A nanobody against a Streptomyces DUF5753 domain-containing protein

The binder covered two helical stretches of the target, a DUF5753 domain-containing protein from Streptomyces, and the loop between them. This surface mixed aliphatic and aromatic side chains with arginines and glutamates. All structures were modelled, and all binding outcomes were predicted from those models rather than measured.

Target sequence: MSPDVHVPGSARPSEVVNQEIRALVRASGGWLYGETRARYELLVEEWTVAVGRERMLGDVVRAA

Starting nanobody: QVQLVESGGGLVQAGGSLTLSCVASGRTSSINRVGWFRQAPGKEREFVAAITLFISYTNYADSVKGRFTISRDDAKNTVYLQMNSLKPEETAVYYCAALVLTRVGGALRGYDYWGQGTQVTVSS

Predicted starting complex, target first:
Amino acid sequence: MSPDVHVPGSARPSEVVNQEIRALVRASGGWLYGETRARYELLVEEWTVAVGRERMLGDVVRAA
Amino acid sequence: QVQLVESGGGLVQAGGSLTLSCVASGRTSSINRVGWFRQAPGKEREFVAAITLFISYTNYADSVKGRFTISRDDAKNTVYLQMNSLKPEETAVYYCAALVLTRVGGALRGYDYWGQGTQVTVSS
């Protein structure tokens, strides 16, 4: 039995994650308590990783 | 840590304008989101406006949309709330609050740091 069966399929672009963050904070009424705060933190982490990946890809393209 | 100090409150006539400032100090680079809240006597604290800094996203309570504007000056570590067309029912203590994502175990709180508040009084 696997303790974690959900593996992200592919890395999502930072803009897609951005839109999910916007939707989450709108739905929360501006607060971010409890589980909503936890979800916000996960999305911000995902966004940060995506931005970092996208900047590395941009640097490689320019150097090529 | 982070410290927040509000300023700009005062007495204003209905229909008037005020600009509130929230100055952050300490480990300000860790601040992810800044919000404005208000609490009138005998009422619960309510959300007014916020900005999610890393994506420059602003959102507002329905009651203030079109009249209030949140903005920032990163060089001064300051977030502003411009309040126009003020109404007597907007008399309250206004608080700024900061959400910091570098802290472990923050899931139970909406915001991690709060200022002391600044009084806004709108006379009719």

Numbering is sequential along each chain and follows no antibody scheme. At the start, the binder's CDR1 met the target's Val25, Gly30 and Tyr40, while CDR2 lay against a patch including Ile21, Val44 and Trp47. CDR3 gathered around the target's Arg37, and framework aromatics touched its Trp31. Each mutant was made from the best design so far, called the reference, and compared with it.

1. Against the target, the mutant with isoleucine 55 to glutamine and leucine 101 to tyrosine was predicted to perform far worse than the reference. Ile55 in CDR2 had rested on the target's Asn18, Ile21 and Trp47, and Leu101 in CDR3 on its Glu41 and Val44. The mutant could not be placed reliably. Added polarity at 55 or bulk at 101 may have spoiled the packing.

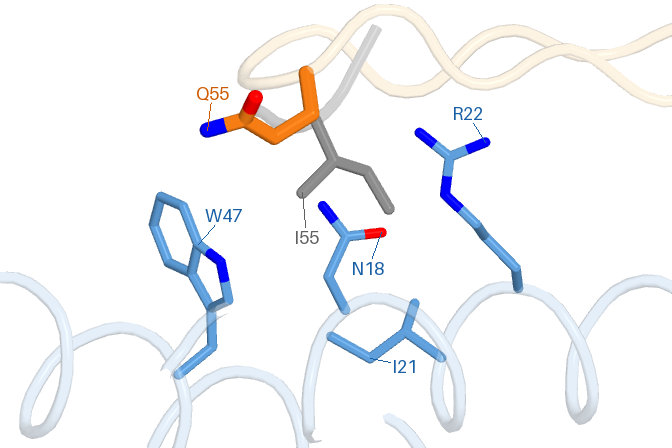
Isoleucine 55 to glutamine, with the old side chain gray, the new one orange, and target Asn18, Ile21, Arg22 and Trp47 blue. The close-ups each come from a single predicted structure, whose polar contacts are dashed; the text follows the consensus of the predictions, so the two can differ.

2. Changing phenylalanine 54 to tyrosine, alanine 107 to leucine and arginine 109 to threonine gave a binder predicted to be much looser. In CDR2, Tyr54 kept the target's Val44 and Trp47 but lost Ile21, perhaps because a hydroxyl suited that nonpolar patch poorly. In CDR3, Leu107 made little contact, and Thr109 preserved a backbone hydrogen bond to target Arg37. Elsewhere, hydrogen bonds to target Gly30 and Arg22 disappeared, while one to Tyr40 formed.

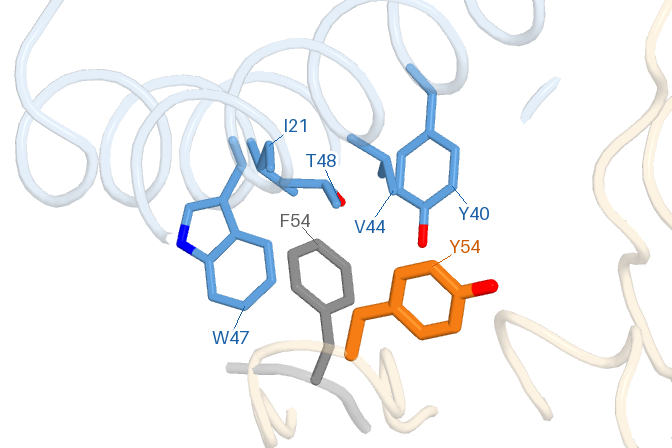
Phenylalanine 54 to tyrosine, with target Ile21, Val44 and Trp47.

3. Together, asparagine 32 to serine, arginine 33 to isoleucine and threonine 52 to isoleucine were predicted to enhance affinity. In CDR1, Ser32 kept the hydrogen bond to target Tyr40, and Ile33 lay against that ring, whereas arginine had reached Val25 and Gly30. Ile52 in CDR2 now covered the target's Val25. Matching nonpolar surfaces plausibly helped, though no single change could be credited. This mutant became the reference.

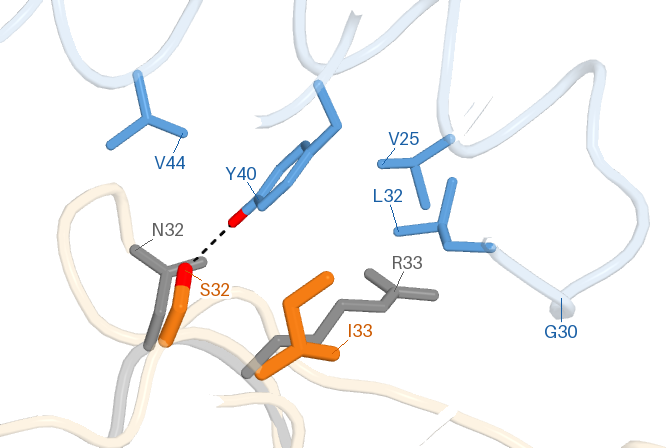
Arginine 33 to isoleucine and asparagine 32 to serine, with target Val25, Gly30 and Tyr40.

4. The mutant with isoleucine 33 to arginine and glycine 106 to alanine was expected to bind far less avidly. Ile33 had leaned on target Tyr40, while Gly106 in CDR3 had only grazed Arg37. No dependable complex emerged. Arginine had been accommodated at the start, so it may have fitted poorly with the binder's new Ser32 and Ile52, or CDR3 may have needed glycine's flexibility.

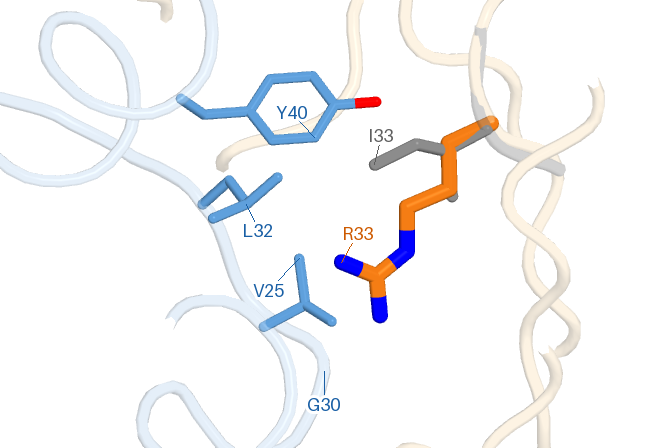
Isoleucine 33 to arginine, with target Val25, Gly30, Leu32 and Tyr40.

5. With valine 100 to glutamate and glycine 106 to glutamate, the prediction was for much weaker binding. Val100 in CDR3 had hydrogen-bonded to target Arg37 through its backbone, and Gly106 had sat close by. Acids near an arginine might seem attractive, but the mutant had no trustworthy placement, so contacts could not explain the loss.

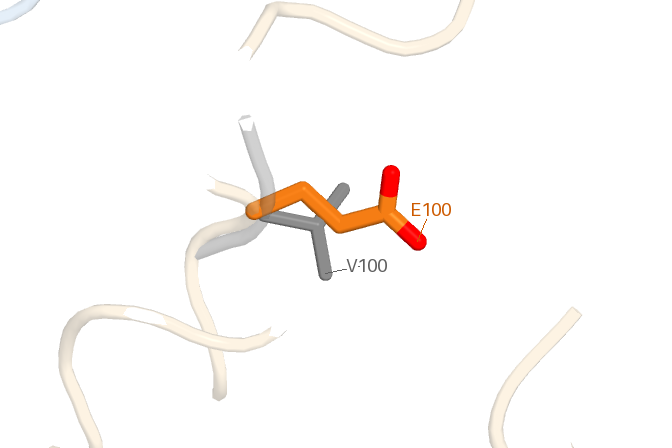
Valine 100 to glutamate, with no target residue near enough to draw.

6. The predicted outcome of isoleucine 33 to leucine and glycine 110 to tryptophan was a loss of engagement. Leu33 touched the target's Trp31 and Leu32 as well as Tyr40. In CDR3, Trp110 exchanged glycine's backbone bond to target Arg37 for packing against Tyr40, Glu41 and Val44 and a hydrogen bond to Glu45. However, the binder shifted, and its Val100 also released Arg37. The rearrangement may have cost more than the new contacts returned.

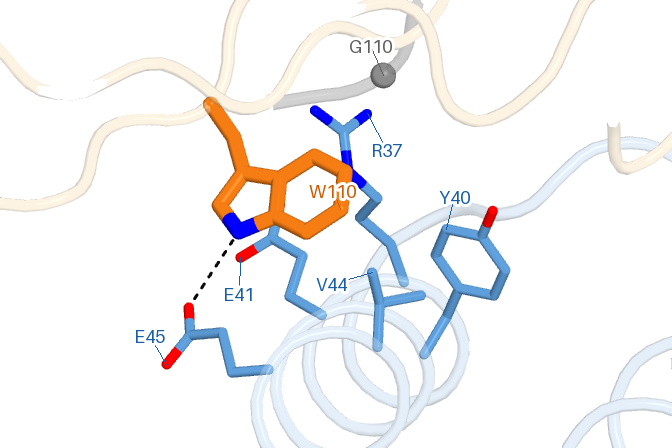
Glycine 110 to tryptophan, with target Arg37, Tyr40, Glu41, Val44 and Glu45.

7. The CDR3 mutant with leucine 99 to glutamine, glycine 110 to tyrosine and tyrosine 111 to serine performed far worse in the predictions. Leu99 had nestled among the target's Leu32, Arg37 and Tyr40; glutamine instead met Trp31 and bonded to the Leu32 backbone. Tyr110 added contacts with target Tyr40 and Glu41, and position 111 stayed peripheral. Again the binder moved and lost the Val100 backbone bond, suggesting that a ring at 110 was hard to accommodate.

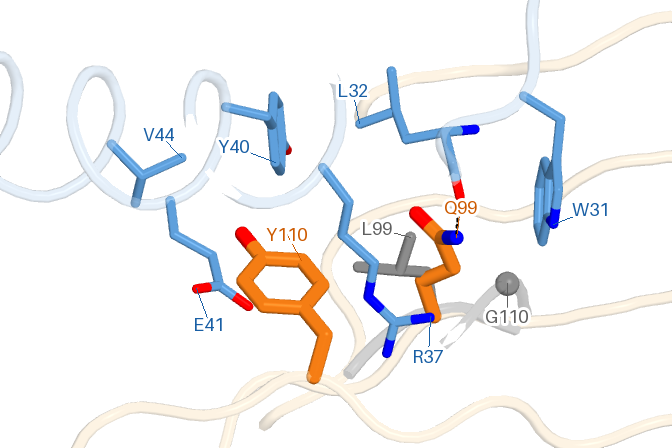
Glycine 110 to tyrosine and leucine 99 to glutamine, with target Trp31, Leu32, Arg37, Tyr40 and Glu41.

8. Changing isoleucine 52 to asparagine, tyrosine 57 to arginine and glycine 110 to arginine made predicted binding much looser. Ile52 had covered the target's Val25, Tyr57 in CDR2 had engaged its Arg22 and Arg26, and Gly110 its Arg37. The model found no convincing arrangement. Placing positive charges beside target arginines, and an amide beside a valine, probably worked against it.

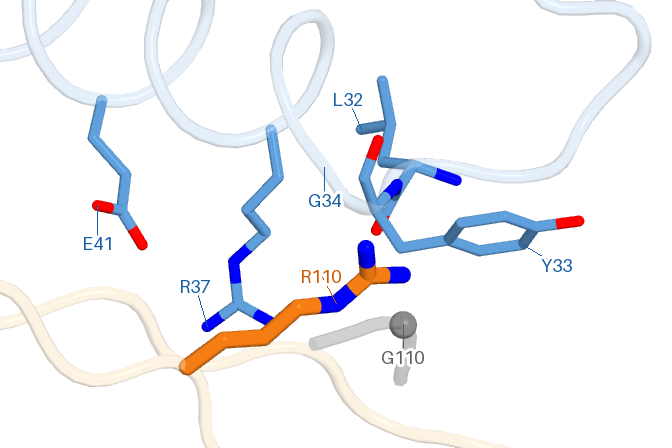
Glycine 110 to arginine, with target Tyr33, Arg37 and Glu41.

9. Isoleucine 55 to valine, tyrosine 57 to leucine and arginine 109 to asparagine were together computed to reduce affinity sharply. Ile55 had touched the target's Asn18, Ile21 and Trp47, and Tyr57 its Arg22 and Arg26, while Arg109 had been marginal. The new contacts were uncertain, but smaller CDR2 side chains may have left this surface poorly covered.

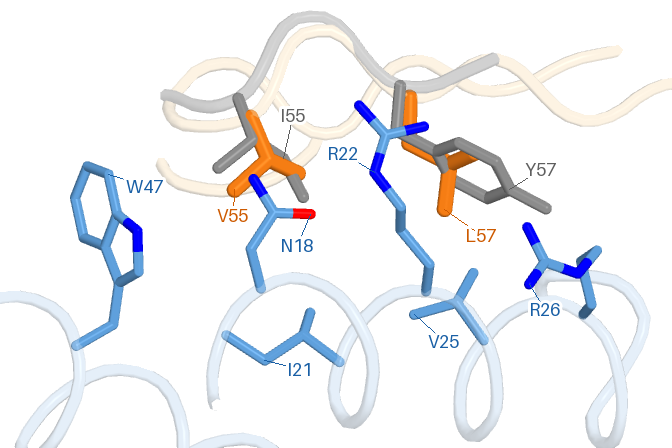
Isoleucine 55 to valine and tyrosine 57 to leucine, with target Ile21, Arg22, Arg26 and Trp47.

10. The mutant with asparagine 59 to glutamine and leucine 99 to tryptophan was expected to bind far less avidly. Asn59 in CDR2 had scarcely reached the target, whereas Leu99 had fitted against its Leu32, Arg37 and Tyr40. Tryptophan was possibly too large for that space, although there was no reliable complex to confirm this.

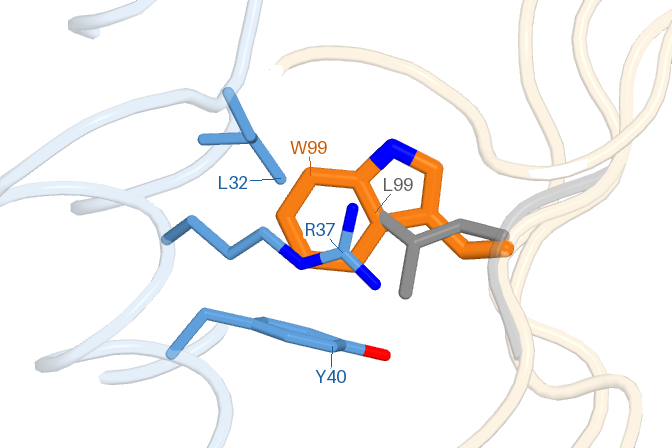
Leucine 99 to tryptophan, with target Leu32, Arg37 and Tyr40.

11. With arginine 103 to asparagine and arginine 109 to leucine, the binder was predicted to hold much less tightly. Arg103 in CDR3 had formed a salt bridge with target Glu41 despite lying near the like-charged Arg37. Asparagine removed both the attraction and the repulsion, and Leu109 settled against target Tyr33. The lost bridge may have outweighed those gains.

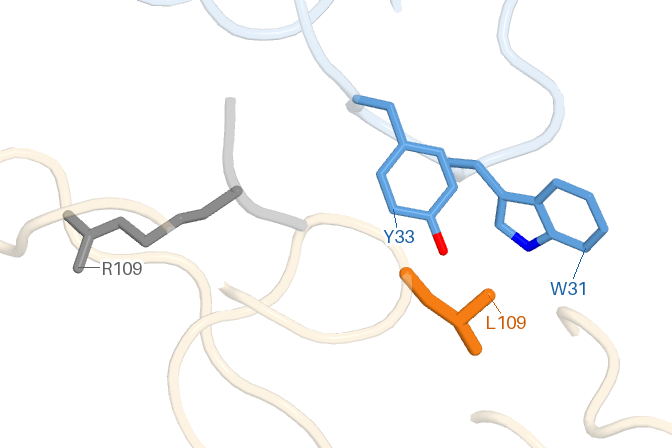
Arginine 109 to leucine, with target Trp31 and Tyr33.

12. The computed outcome of serine 32 to aspartate and isoleucine 52 to leucine was a large loss. Ser32 had hydrogen-bonded to target Tyr40, and Ile52 had covered Val25. The mutant could not be positioned with confidence. Burying a charge or altering the branching of a well-fitted side chain could each have been responsible.

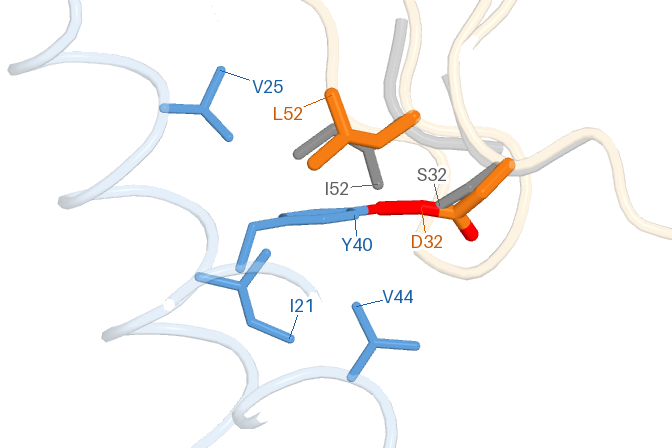
Isoleucine 52 to leucine and serine 32 to aspartate, with target Val25 and Tyr40.

13. Against the target, the mutant with phenylalanine 54 to tyrosine and valine 100 to alanine was predicted to perform worse. Ala100 retained the backbone bond to target Arg37, but Tyr54 again lost contact with Ile21. The repetition strengthened the case against the hydroxyl, although that change was never tested alone.

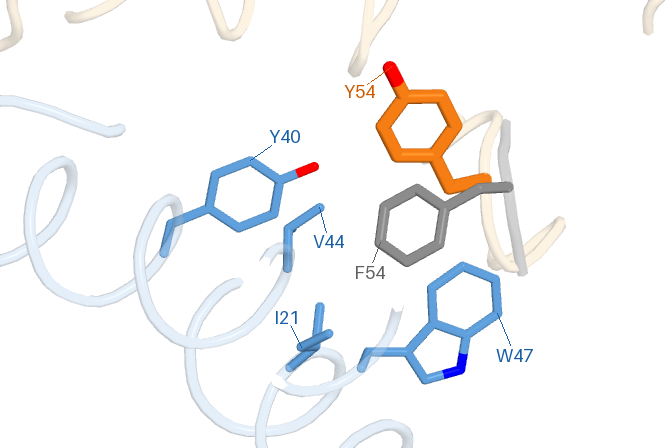
Phenylalanine 54 to tyrosine, with target Ile21, Tyr40, Val44 and Trp47.

14. Changing tyrosine 57 to phenylalanine and leucine 99 to isoleucine left predicted binding about level with the reference. Phe57 stayed on target Arg22 and replaced the hydrogen bond to Arg26 with packing, suggesting that the ring mattered more than its hydroxyl. Ile99 kept the target's Leu32 and Arg37 but lost Tyr40. Neither change was retained.

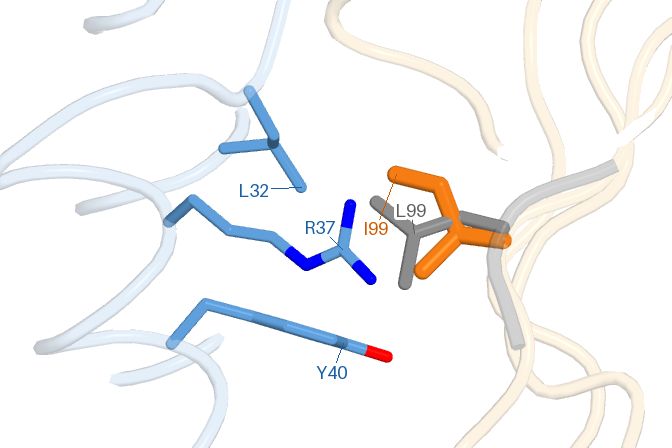
Leucine 99 to isoleucine, with target Leu32, Arg37 and Tyr40.

15. Serine 56 to aspartate and tyrosine 57 to tryptophan, both in CDR2, were together predicted to enhance affinity. Trp57 spread across the target's Arg22, Val25 and Arg26, adding a valine contact that tyrosine had lacked in the reference. Framework Arg45 also reached target Trp31. A broad ring suits arginine's flat end and aliphatic stem, which may explain the gain. Asp56, like serine, made no lasting contact, though its charge might have contributed. This mutant became the reference.

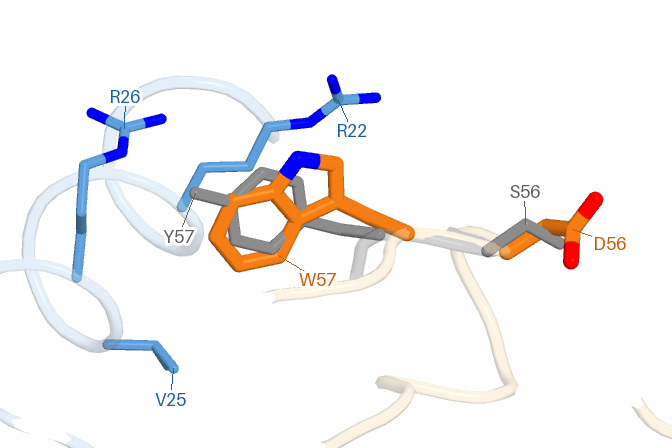
Tyrosine 57 to tryptophan and serine 56 to aspartate, with target Arg22, Val25 and Arg26.

16. The mutant with threonine 102 to serine and glycine 106 to asparagine was expected to bind much as the reference did. These CDR3 positions had only brushed the target's Glu41 and Arg37, and neither replacement made a persistent contact. Glycine therefore seemed dispensable at 106, at least here. The reference stayed unchanged.

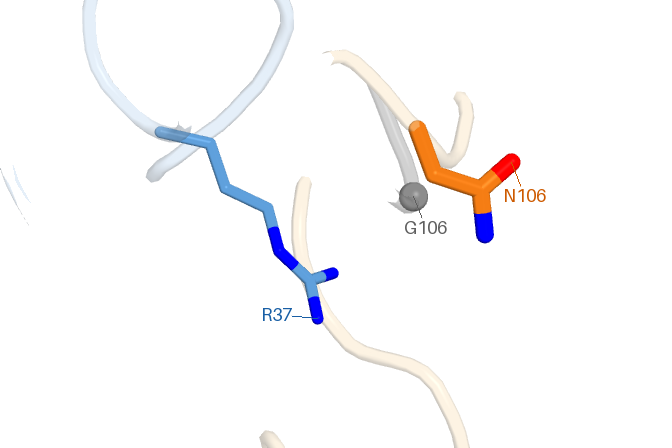
Glycine 106 to asparagine, with target Arg37.

17. With leucine 101 to glycine and alanine 107 to isoleucine, the binder was predicted to hold less tightly. Glycine removed the side chain that had rested on target Val44, and position 107 remained without a steady partner. Lost packing or a floppier CDR3 probably outweighed new contacts from binder Phe54 to target Tyr40 and from binder Tyr111 to target Gly30.

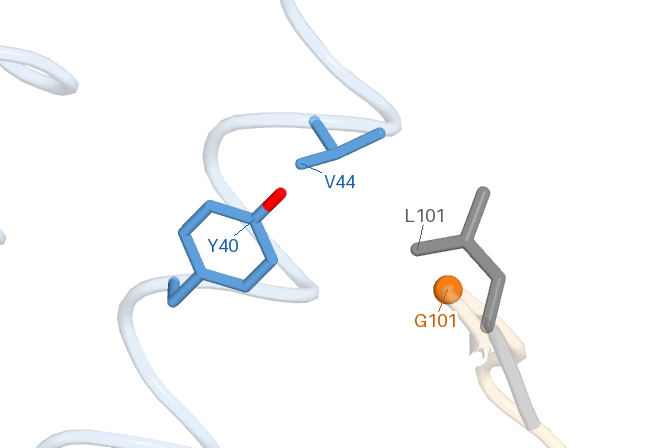
Leucine 101 to glycine, with target Tyr40 and Val44.

18. The predicted outcome of asparagine 59 to phenylalanine and tyrosine 111 to lysine was improved engagement. Where asparagine had hardly made contact, Phe59 lay across the target's Val25, Arg26, Gly29 and Gly30. Glycines leave backbone exposed, which plausibly suited a flat ring. Lys111 remained peripheral. The binder also shifted, bringing its Ile33 and Ala97 onto target Trp31 and drawing its Leu99 off target Leu32, so the gain could not be assigned to one contact. Both changes were kept.

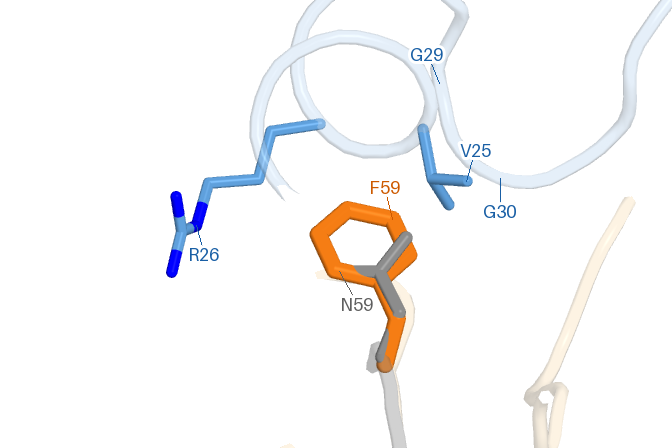
Asparagine 59 to phenylalanine, with target Val25, Arg26, Gly29 and Gly30.

Mutant 18 was the best design overall and was predicted to bind far better than the start. It carried Ser32, Ile33, Ile52, Asp56, Trp57, Phe59 and Lys111, and its interface was modelled with confidence.

Final nanobody: QVQLVESGGGLVQAGGSLTLSCVASGRTSSISIVGWFRQAPGKEREFVAAIILFIDWTFYADSVKGRFTISRDDAKNTVYLQMNSLKPEETAVYYCAALVLTRVGGALRGKDYWGQGTQVTVSS

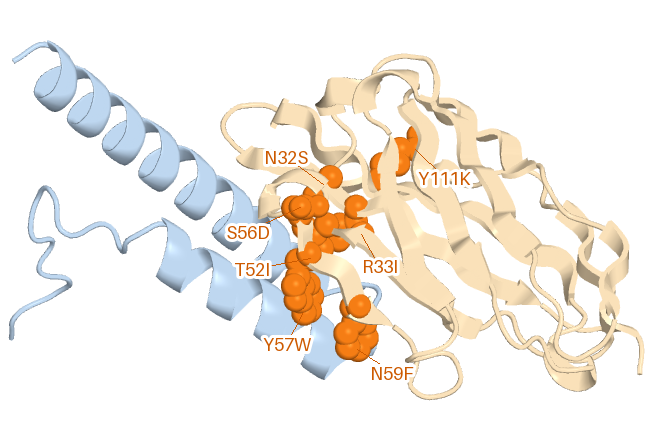
The final complex, with the target pale blue, the binder pale orange and side chains that differ from the start as orange spheres.

The predictions favored a largely nonpolar CDR2: isoleucine at 52 over the target's Val25, phenylalanine at 54 and isoleucine at 55 against its Ile21 and Trp47, and aromatic rings at 57 and 59 along its surface from Arg22 to Gly30. Around target Tyr40, they favored a small hydrogen-bonding residue at binder position 32 and medium aliphatic side chains at 33, 99 and 101. In the final model, the binder's Phe37 and Ala97 helped cover target Trp31, while its Arg103 and Asp112 paired with target Glu45 and Arg37, respectively.

Since changes always came in groups, the features to avoid remained inferences. The predictions disfavored mutants with polar replacements at binder positions 52, 54 or 55, acids at 32 or 100, or added positive charge facing the target's arginines. They also disfavored those that gave up Leu101, Arg103 or the ring at 57, or that introduced bulky rings at 99 or 110, even where a ring at 110 made contacts of its own.